Side-chain requirements for an antibody Fv against ComFB

The site on the clostridial competence protein ComFB poses a problem of mixed chemistry. Its helices and an adjoining loop place leucine, valine, methionine and tyrosine side chains among lysines and acidic residues, so a binder has to cover nonpolar surface without stranding charged groups away from water or a partner. The binder here is an antibody Fv. All structures and binding effects described are computed predictions, and none has been measured.

Target sequence: MYAIYYFIVLNIIYAGDCKMEKTKKEYVLVNIAEELVRKKARELMADYDICKCEKCFLDVCAIVLNQSDAMYYTTEKGKLLQLLEATDYQFKTDLVVMILQAMKSVKENPKH

Starting Fv: VH: EVKLVESEGGLVQPGSSMKFSCTASGFTFSEKDMAWVRQVPGKGLEWVANINKDGSKTDYLDSLKSRFIISRDNAKNILYLQMSSLKSEDTATYYCARQSVTGVFNYWGQGTTLTVSS VL: DIVMTQSQKFMSTSVGDRVSVTCKASQNVNYQLAWYQQKPGQSPKALIYSIEFRLSGVPDRFTGSGSGTDFTLTINNVQSEDLAYFCQQSHNGRSTFGGGTKLEIK

Co-folded model of the target and the binder:
């Protein structure tokens, strides 16, 4: 998993425009696990019979993120979507399963 | 409201080509994976092809790979299926479908019928 | 490709009954299992995804269960109408469907 992940991430970095001219560059520190979980949890909860309030959404995310590895990375602000797209398929699938299980837990015992 | 509308079907002879379109509305088309699924008379459902949200990745049922091309136009919200060298076994109702990240086809068009007969 | 088998093509039942529709995969589908309902002359309607999760608007009388290669759609309080039920796997993005099970309501 991690070897394929590093290869994909490195290709995104080298494919980006690295011009160090006088133009302003804006870098961000992101946890790509958090970005993926937020995105997929919104999508998955929309199709499920569960409370969709902000608290329930954040509880689903928190349950998943406390069980997953953090994946911090620096990237240019406009390239975050490329980084998320390049993330390993199996890692994304594992997150989907974890999100589904968290949704079931939150549905059974909501804390809102 | 999510809506998927396939173009008109038809009756064609073996060896012919045909192109189906599917017009999508009620959702952000460019953010969703799409597929074609067909239903052969007297048989069940058969997945034909899928295409990811930006069109950069496609996959096909192996027996159709050389004759069928899936594509999309995200500016017009249209999904396409180009079919060539049609055979009688391609006779089916063809459905445009939206595919969730879980793999389920959660929205379907009404279907369009292709008949391939001499 | 993964073969999905629904061994019962027809099942007789009555309104109000509890019915179990089964589906067997030729290999593990890694949670990527869904169930569909199809009425005559209509397109399929998704009921269950990821083995046990109901789509929004699907009544709770439909329940999915199973693991590994053996899956069940349980229908409580069967309603009046001849309906077909199909399973689907989508492991590695390459979907295959079961042959279907039609309920015959007496």
């Amino acid at each position: 998993m991690y070897a394929i992940y590093y290869f994909i991430v490195l290709n995104i970095i080298y494919a980006g425009d690295c011009k160090m001219e006088k133009t302003k560059k804006e870098y961000v520190l992101v946890n790509i696990a958090e970005e993926l979980v937020r995105k997929k949890a919104r999508e998955l909860m929309a199709d499920y019979d569960i409370c969709k309030c902000e608290k329930c959404f954040l509880d689903v995310c928190a349950i998943v993120l406390n069980q997953s590895d953090a994946m911090y990375y620096t990237t240019e602000k406009g390239k975050l979507l490329q980084l998320l797209e390049a993330t390993d398929y199996q890692f994304k699938t594992d997150l989907v399963v974890m999100i589904l299980q968290a949704m079931k837990s939150v549905k059974e015992n909501p804390k809102h | 409201e999510v809506k998927l509308v396939e173009s008109e079907g038809g009756l064609v002879q073996p060896g012919s080509s045909m192109k189906f379109s599917c017009t999508a509305s009620g959702f952000t088309f460019s953010e969703k994976d799409m597929a074609w699924v067909r239903q052969v008379p007297g048989k069940g459902l058969e997945w034909v092809a899928n295409i990811n949200k930006d069109g950069s990745k496609t996959d096909y049922l192996d027996s159709l790979k050389s004759r069928f091309i899936i594509s999309r136009d995200n500016a017009k919200n249209i999904l396409y299926l180009q079919m060539s060298s049609l055979k009688s076994e391609d006779t089916a109702t063809y459905y445009c479908a939206r595919q969730s990240v879980t793999g389920v086809f959660n929205y379907w068009g009404q279907g369009t019928t292709l008949t391939v007969s001499s | 490709d993964i073969v999905m088998t629904q061994s019962q093509k027809f099942m007789s039942t009555s309104v109000g009954d509890r019915v179990s529709v089964t589906c067997k995969a030729s290999q593990n589908v890694n949670y990527q299992l869904a169930w569909y309902q199809q009425k005559p002359g209509q397109s399929p309607k998704a009921l269950i995804y990821s083995i046990e999760f109901r789509l929004s608007g699907v009544p709770d009388r439909f329940t999915g269960s199973g693991s590994g290669t053996d899956f069940t759609l349980t229908i409580n309080n069967v309603q009046s109408e001849d309906l077909a039920y199909f399973c689907q796997q989508s492991h590695n993005g390459r979907s295959t469907f079961g042959g279907g099970t039609k309920l015959e309501i007496k």

Binder residues are marked VH or VL, and numbering runs sequentially along each chain instead of following an antibody scheme. In the starting model, VH V101 lies against target L44, while VL Y31, Y49 and F53 together cover target Y48, V97, L100 and K104. Target D47 forms hydrogen bonds with VH N106 and the backbone of VL S56. Salt bridges join VH K53 to target E85 and VL E52 to target K104. Each variant is made from, and compared with, the best design up to that point, called the parent sequence.

The predicted effect of VL F53Y, in CDR-L2, is in a word neutral. The phenylalanine rests against target Y48, L100 and K104. Tyrosine keeps the contacts with Y48 and L100 and trades the one with K104 for a hydrogen bond to the L100 backbone, while VL Q32 gains a hydrogen bond to target Y89. These gains and losses appear to cancel, and the edit is not kept.

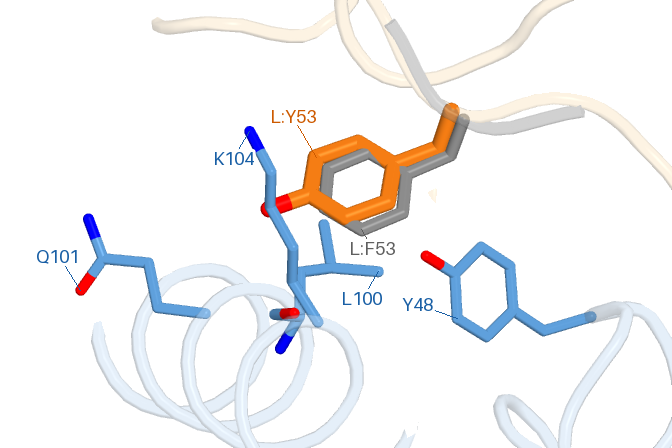
VL F53Y, with the old side chain in gray, the new one in orange, and target Y48, L100, Q101 and K104 in blue. These views use one predicted model apiece and draw its polar contacts as dashes; a bond that most other predictions lack is treated as absent in the text.

The binder carrying VH S100R/VL L55Y is predicted to underperform the parent sequence by a wide margin. The original serine, in CDR-H3, and leucine, in CDR-L2, each only graze target D47. With both enlarged, the Fv cannot be placed reliably on the target, so there are no new contacts to interpret. Crowding near the aspartate is a plausible cause, although this variant does not separate the edits. Both are discarded.

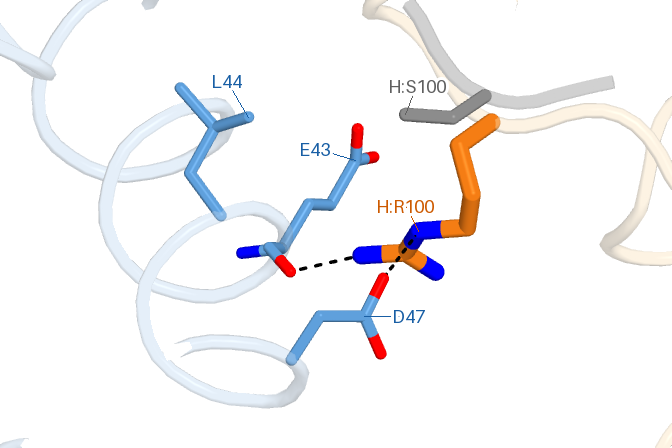
VH S100R with target E43, L44 and D47.

For the VL L55F variant, predicted affinity falls sharply relative to the parent sequence. A leucine at the fringe of target D47 again becomes aromatic, and again no dependable binding arrangement emerges. Because VH S100 is unchanged, a ring at VL position 55 is sufficient for the loss. A residue with little target contact may still have little room to grow, and the leucine stays.

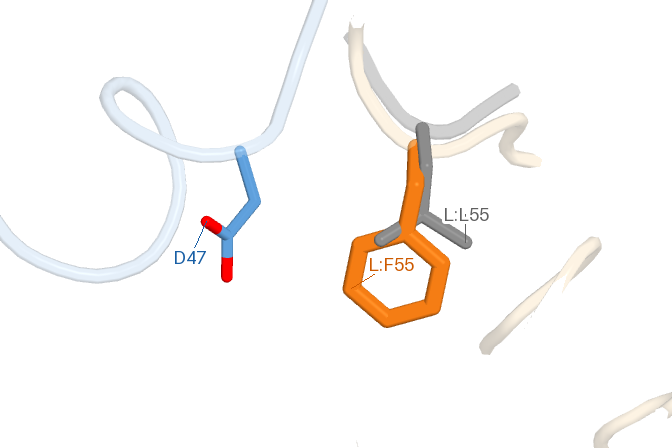
VL L55F with target D47.

In a word, the prediction for VH V101M/VL S56Q is better. In CDR-H3, valine engages only target L44, whereas methionine extends across target K40, E43, L44 and V96. Its long, flexible side chain suits a surface made of aliphatic residues and the carbon stems of charged ones. In CDR-L2, the glutamine gives up the serine's backbone hydrogen bond to target D47 in this model and lightly brushes target A46, D47, Y48 and K52. The contacts suggest a benefit from wider nonpolar coverage, but the result belongs to the pair, and both edits enter the parent sequence.

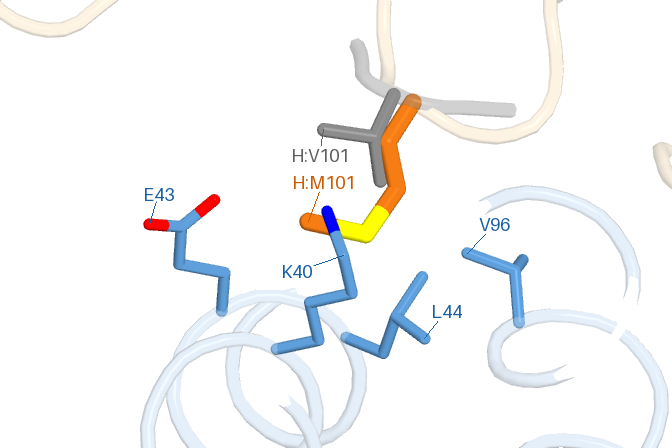
VH V101M with target K40, E43, L44 and V96.

With VL Y49F, a framework edit just before CDR-L2, the binder outperforms the parent sequence in modelled binding. The tyrosine at this stage makes only marginal contact with target D47, Y48, L100 and M103, whereas phenylalanine sits firmly against D47 and Y48. Its neighbors also engage: VH S100 hydrogen-bonds to target D47, VL S50 meets target L100, and VL R54 forms a backbone hydrogen bond with target D49. Removing the hydroxyl probably lets the ring and the surrounding loops settle closer. The edit is carried forward.

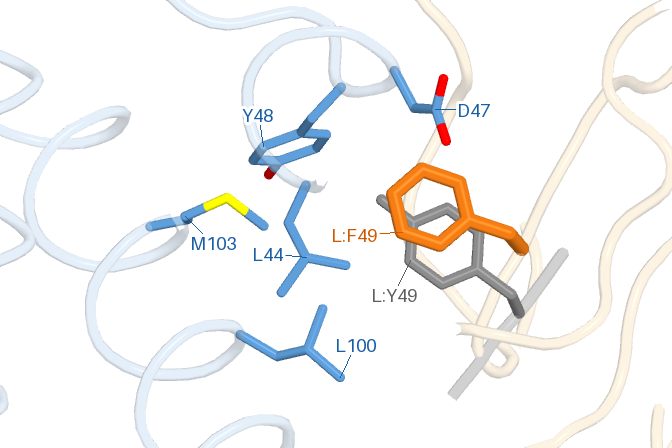
VL Y49F with target L44, D47, Y48, L100 and M103.

When VL F53Y is made in this updated parent sequence, computed affinity falls steeply. Phenylalanine contacts target Y48, L100, M103 and K104, but the tyrosine lies against target L44, V96 and L100, and the Fv docks differently. The same edit is neutral in the starting design, so its effect depends on the surrounding sequence. A more closely seated interface may leave no space for the hydroxyl. Phenylalanine is retained.

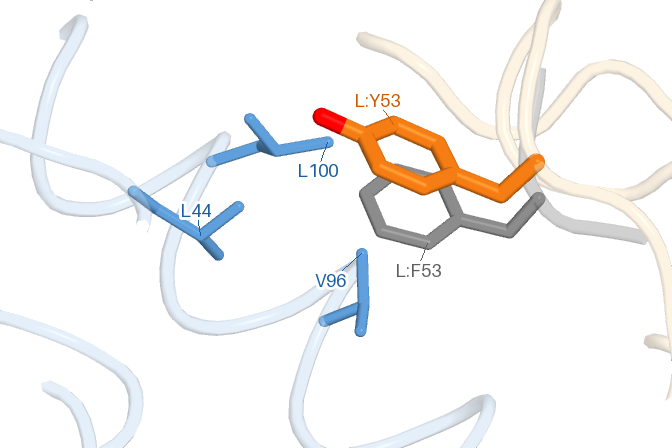
VL F53Y with target L44, V96 and L100, the parent binder superimposed on the variant's pose.

The short verdict on VL Y31V, in CDR-L1, is far worse predicted binding. Tyrosine covers target V97, while valine meets target L100 in an altered binding orientation. A short, branched side chain presumably cannot reproduce the reach and flat face of the ring, even though it is hydrophobic. The edit is dropped.

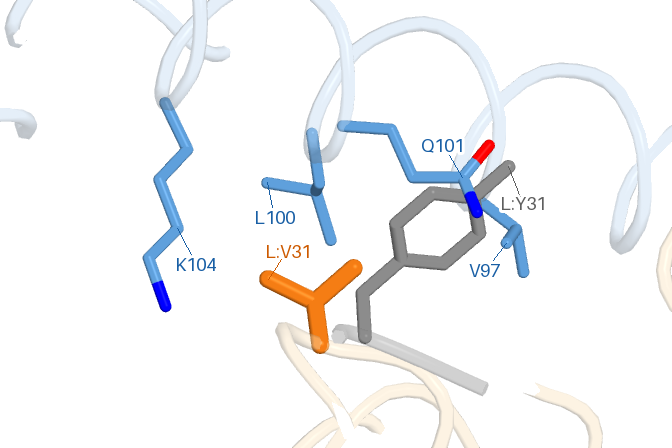
VL Y31V with target V97, L100, Q101 and K104, the parent binder superimposed on the variant's pose.

The Fv bearing VL E52W, in CDR-L2, is expected to bind much more weakly than the parent sequence. Glutamate lies along target K104 and forms a salt bridge with it, whereas tryptophan finds no persistent contact with the target. The loss likely reflects giving up a charge pair for a large ring that gains nothing in return. The glutamate remains.

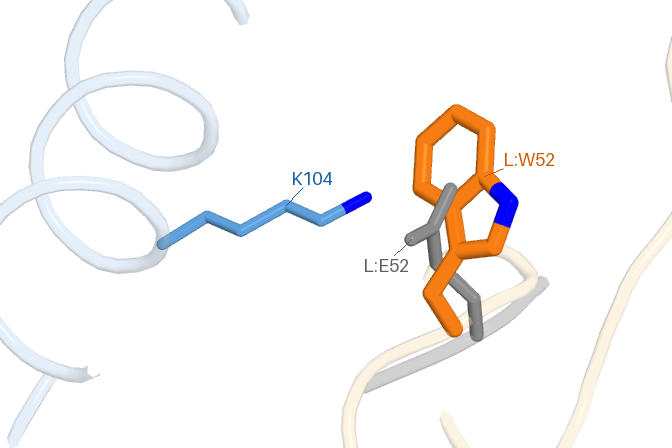
VL E52W with target K104.

For the VL Q56V variant, predicted affinity stays about level. In the current parent sequence, glutamine makes a backbone hydrogen bond with target D47 and also bonds to target K52. Valine preserves the backbone bond, loses the link to K52 and rests against D47, while VL R54 gains a salt bridge with target D49. A main-chain interaction can survive a change of side chain, which may explain the tolerance. The parent sequence is unchanged.

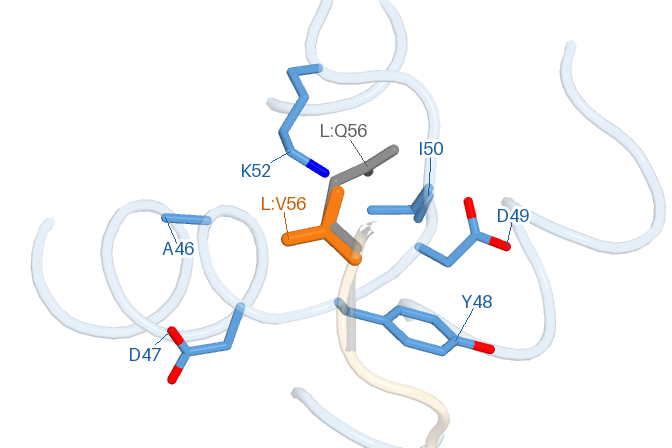
VL Q56V with target A46, D47, Y48, D49, I50 and K52.

Summed up in a word, the modelled effect of VH S100N is better. Both serine and asparagine hydrogen-bond to target D47, and the variant adds a salt bridge between VL R54 and target D49. That bridge also appears with VL Q56V without a net benefit, so the contacts do not fully explain the gain. The amide may reach the aspartate with better geometry while remaining much smaller than arginine. This edit joins the parent sequence.

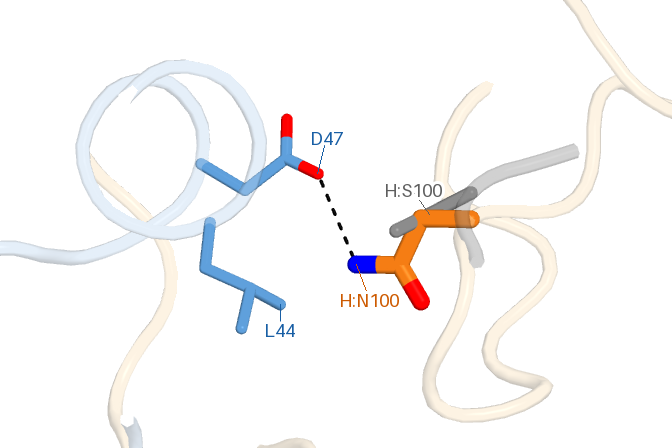
VH S100N with target L44 and D47.

Carrying VL F49V, the binder falls far short of the parent sequence in predicted binding. The phenylalanine lies against target D47 and Y48, and with valine in its place the model gives no trustworthy complex. Taken with VL Y49F, this suggests that the framework position is best filled by a full-sized ring without a polar tip. Valine is not adopted.

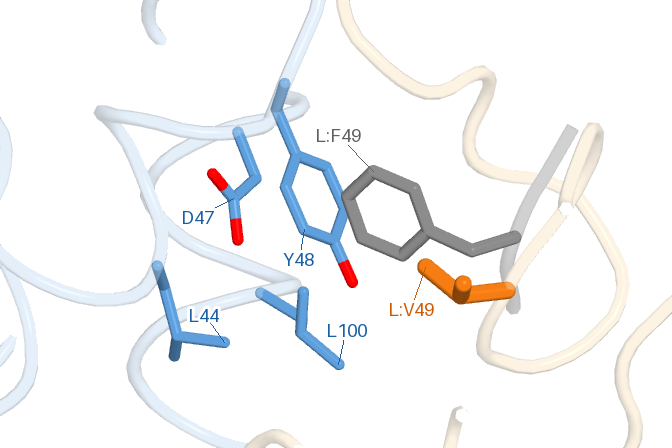
VL F49V with target L44, D47, Y48 and L100.

For VH N106T/VL F53I, expected affinity drops greatly. In the parent sequence, the CDR-H3 asparagine hydrogen-bonds to target D47 and the phenylalanine spans target Y48, L100, M103 and K104. The variant has no well-defined position on the target. Threonine may be too short for the bond, and isoleucine may cover too little of the nonpolar patch, but either edit or both could be responsible. Neither is kept.

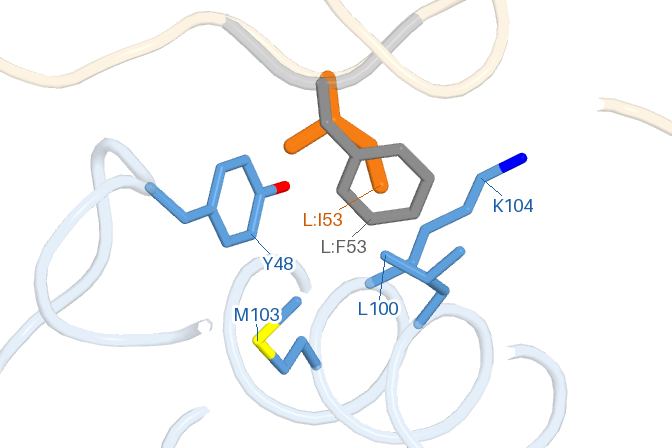
VL F53I with target Y48, L100, M103 and K104, the variant superimposed on the parent binder's pose.

Put briefly, VH T102H in CDR-H3 is predicted to be far worse. Threonine only skims target L44, V96 and L100, and histidine makes fuller contact with L44. However, VH M101 loses its contact with target V96, and the salt bridge from VL R54 to target D49 disappears. The larger ring seems to gain its own contact by disturbing the fit elsewhere, and threonine is retained.

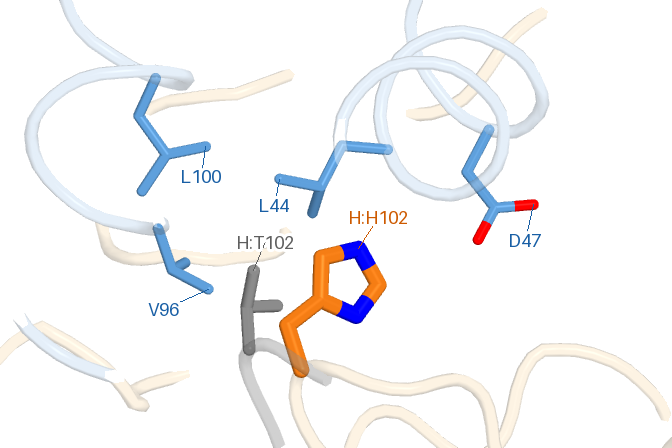
VH T102H with target L44, D47, V96 and L100.

The binder with VL R54L/L55I, both in CDR-L2, roughly matches the parent sequence in computed binding. Leucine at VL position 54 keeps the backbone hydrogen bond with target D49 and lies against that residue. It gives up the arginine's salt bridge to D49 but also removes a positive charge near target K107, and these effects may offset each other. VL I55, the same size as the leucine it replaces, remains peripheral to target D47 and D49. The pair is not carried forward.

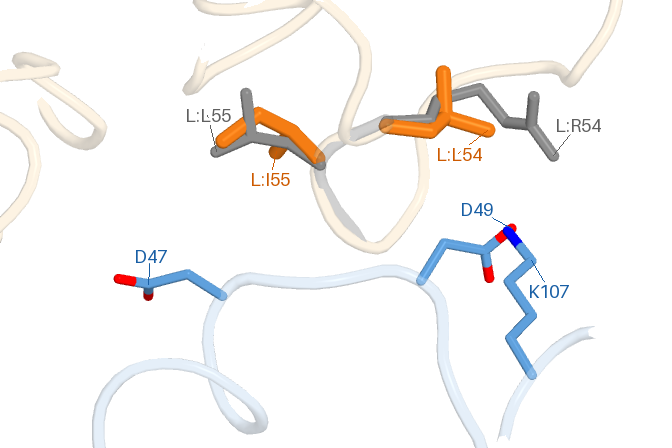
VL R54L/L55I with target D47, D49 and K107.

With VL Q56S, which restores the starting residue, modelled affinity holds about steady. Serine maintains the backbone bond with target D47 and the hydrogen bond to target K52, and adds a bond to the backbone of target Y48. Glutamine thus appears dispensable, which points to VH V101M as the likelier source of their joint gain, although the surrounding sequence has since changed. The parent sequence keeps glutamine.

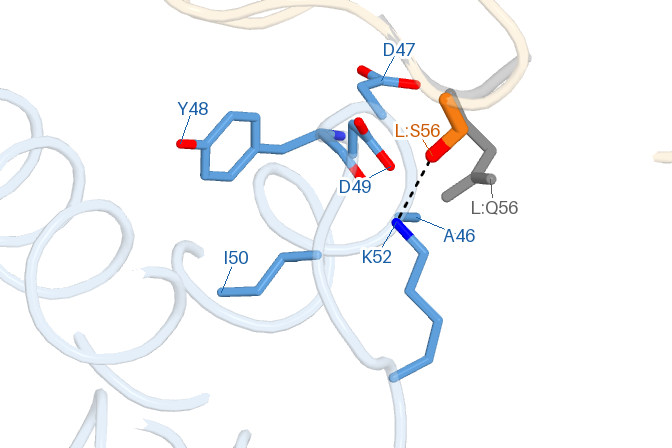
VL Q56S with target A46, D47, Y48, D49, I50 and K52.

The prediction for VH R98P/VL S50R is, in short, far worse. The arginine at the base of CDR-H3 has slight contact with target D47, and proline has no lasting target contact. In CDR-L2, the new arginine meets target L100 as serine does, but VL E52 no longer lies along target K104, VL F53 loses target M103, and VL R54 loses its salt bridge to target D49. Proline could distort CDR-H3, and a bulky cation could unsettle CDR-L2 near the target's lysines. Their contributions cannot be separated, and both edits are rejected.

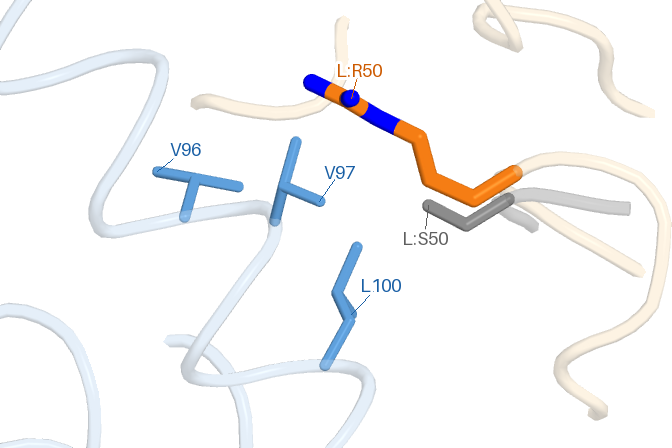
VL S50R with target V96, V97 and L100.

The best design overall carries VH S100N/V101M and VL Y49F/S56Q. It is predicted to bind far better than the starting Fv, and its interface is modelled with confidence.

Final Fv: VH: EVKLVESEGGLVQPGSSMKFSCTASGFTFSEKDMAWVRQVPGKGLEWVANINKDGSKTDYLDSLKSRFIISRDNAKNILYLQMSSLKSEDTATYYCARQNMTGVFNYWGQGTTLTVSS VL: DIVMTQSQKFMSTSVGDRVSVTCKASQNVNYQLAWYQQKPGQSPKALIFSIEFRLQGVPDRFTGSGSGTDFTLTINNVQSEDLAYFCQQSHNGRSTFGGGTKLEIK

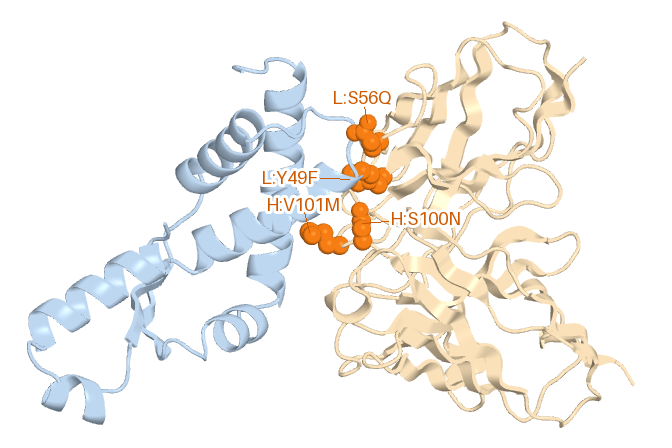
The whole final complex, with the target in pale blue, the binder in pale orange, and side chains that differ from the start as orange spheres.

For this target, the predictions favor an interface carried by CDR-H3, CDR-L2 and the adjacent framework, with support from CDR-L1. The nonpolar surface is best served by a long, flexible methionine at VH position 101 over target L44 and V96, by phenylalanines at VL positions 49 and 53 around target Y48, and by tyrosine at VL position 31 over target V97. The favored partners for target D47 are compact hydrogen-bond donors, VH N100 and N106, while target K104 is matched by the acidic VL E52. Salt bridges from VH E31 to target K39 and from VH K53 to target E85 complete the final model, although no variant tests them. VL positions 54 and 56 hold the target through their backbones and appear to allow more choice of side chain.

The predictions disfavor shrinking the rings at VL positions 31 and 49 to valine, having a hydroxyl on the rings at VL positions 49 and 53 in the closely fitted interface, and replacing VL E52 with a bulky neutral residue. They also argue against rings at VL position 55 and VH position 102, where the existing side chains make little contact with the target yet seem to have little space to spare.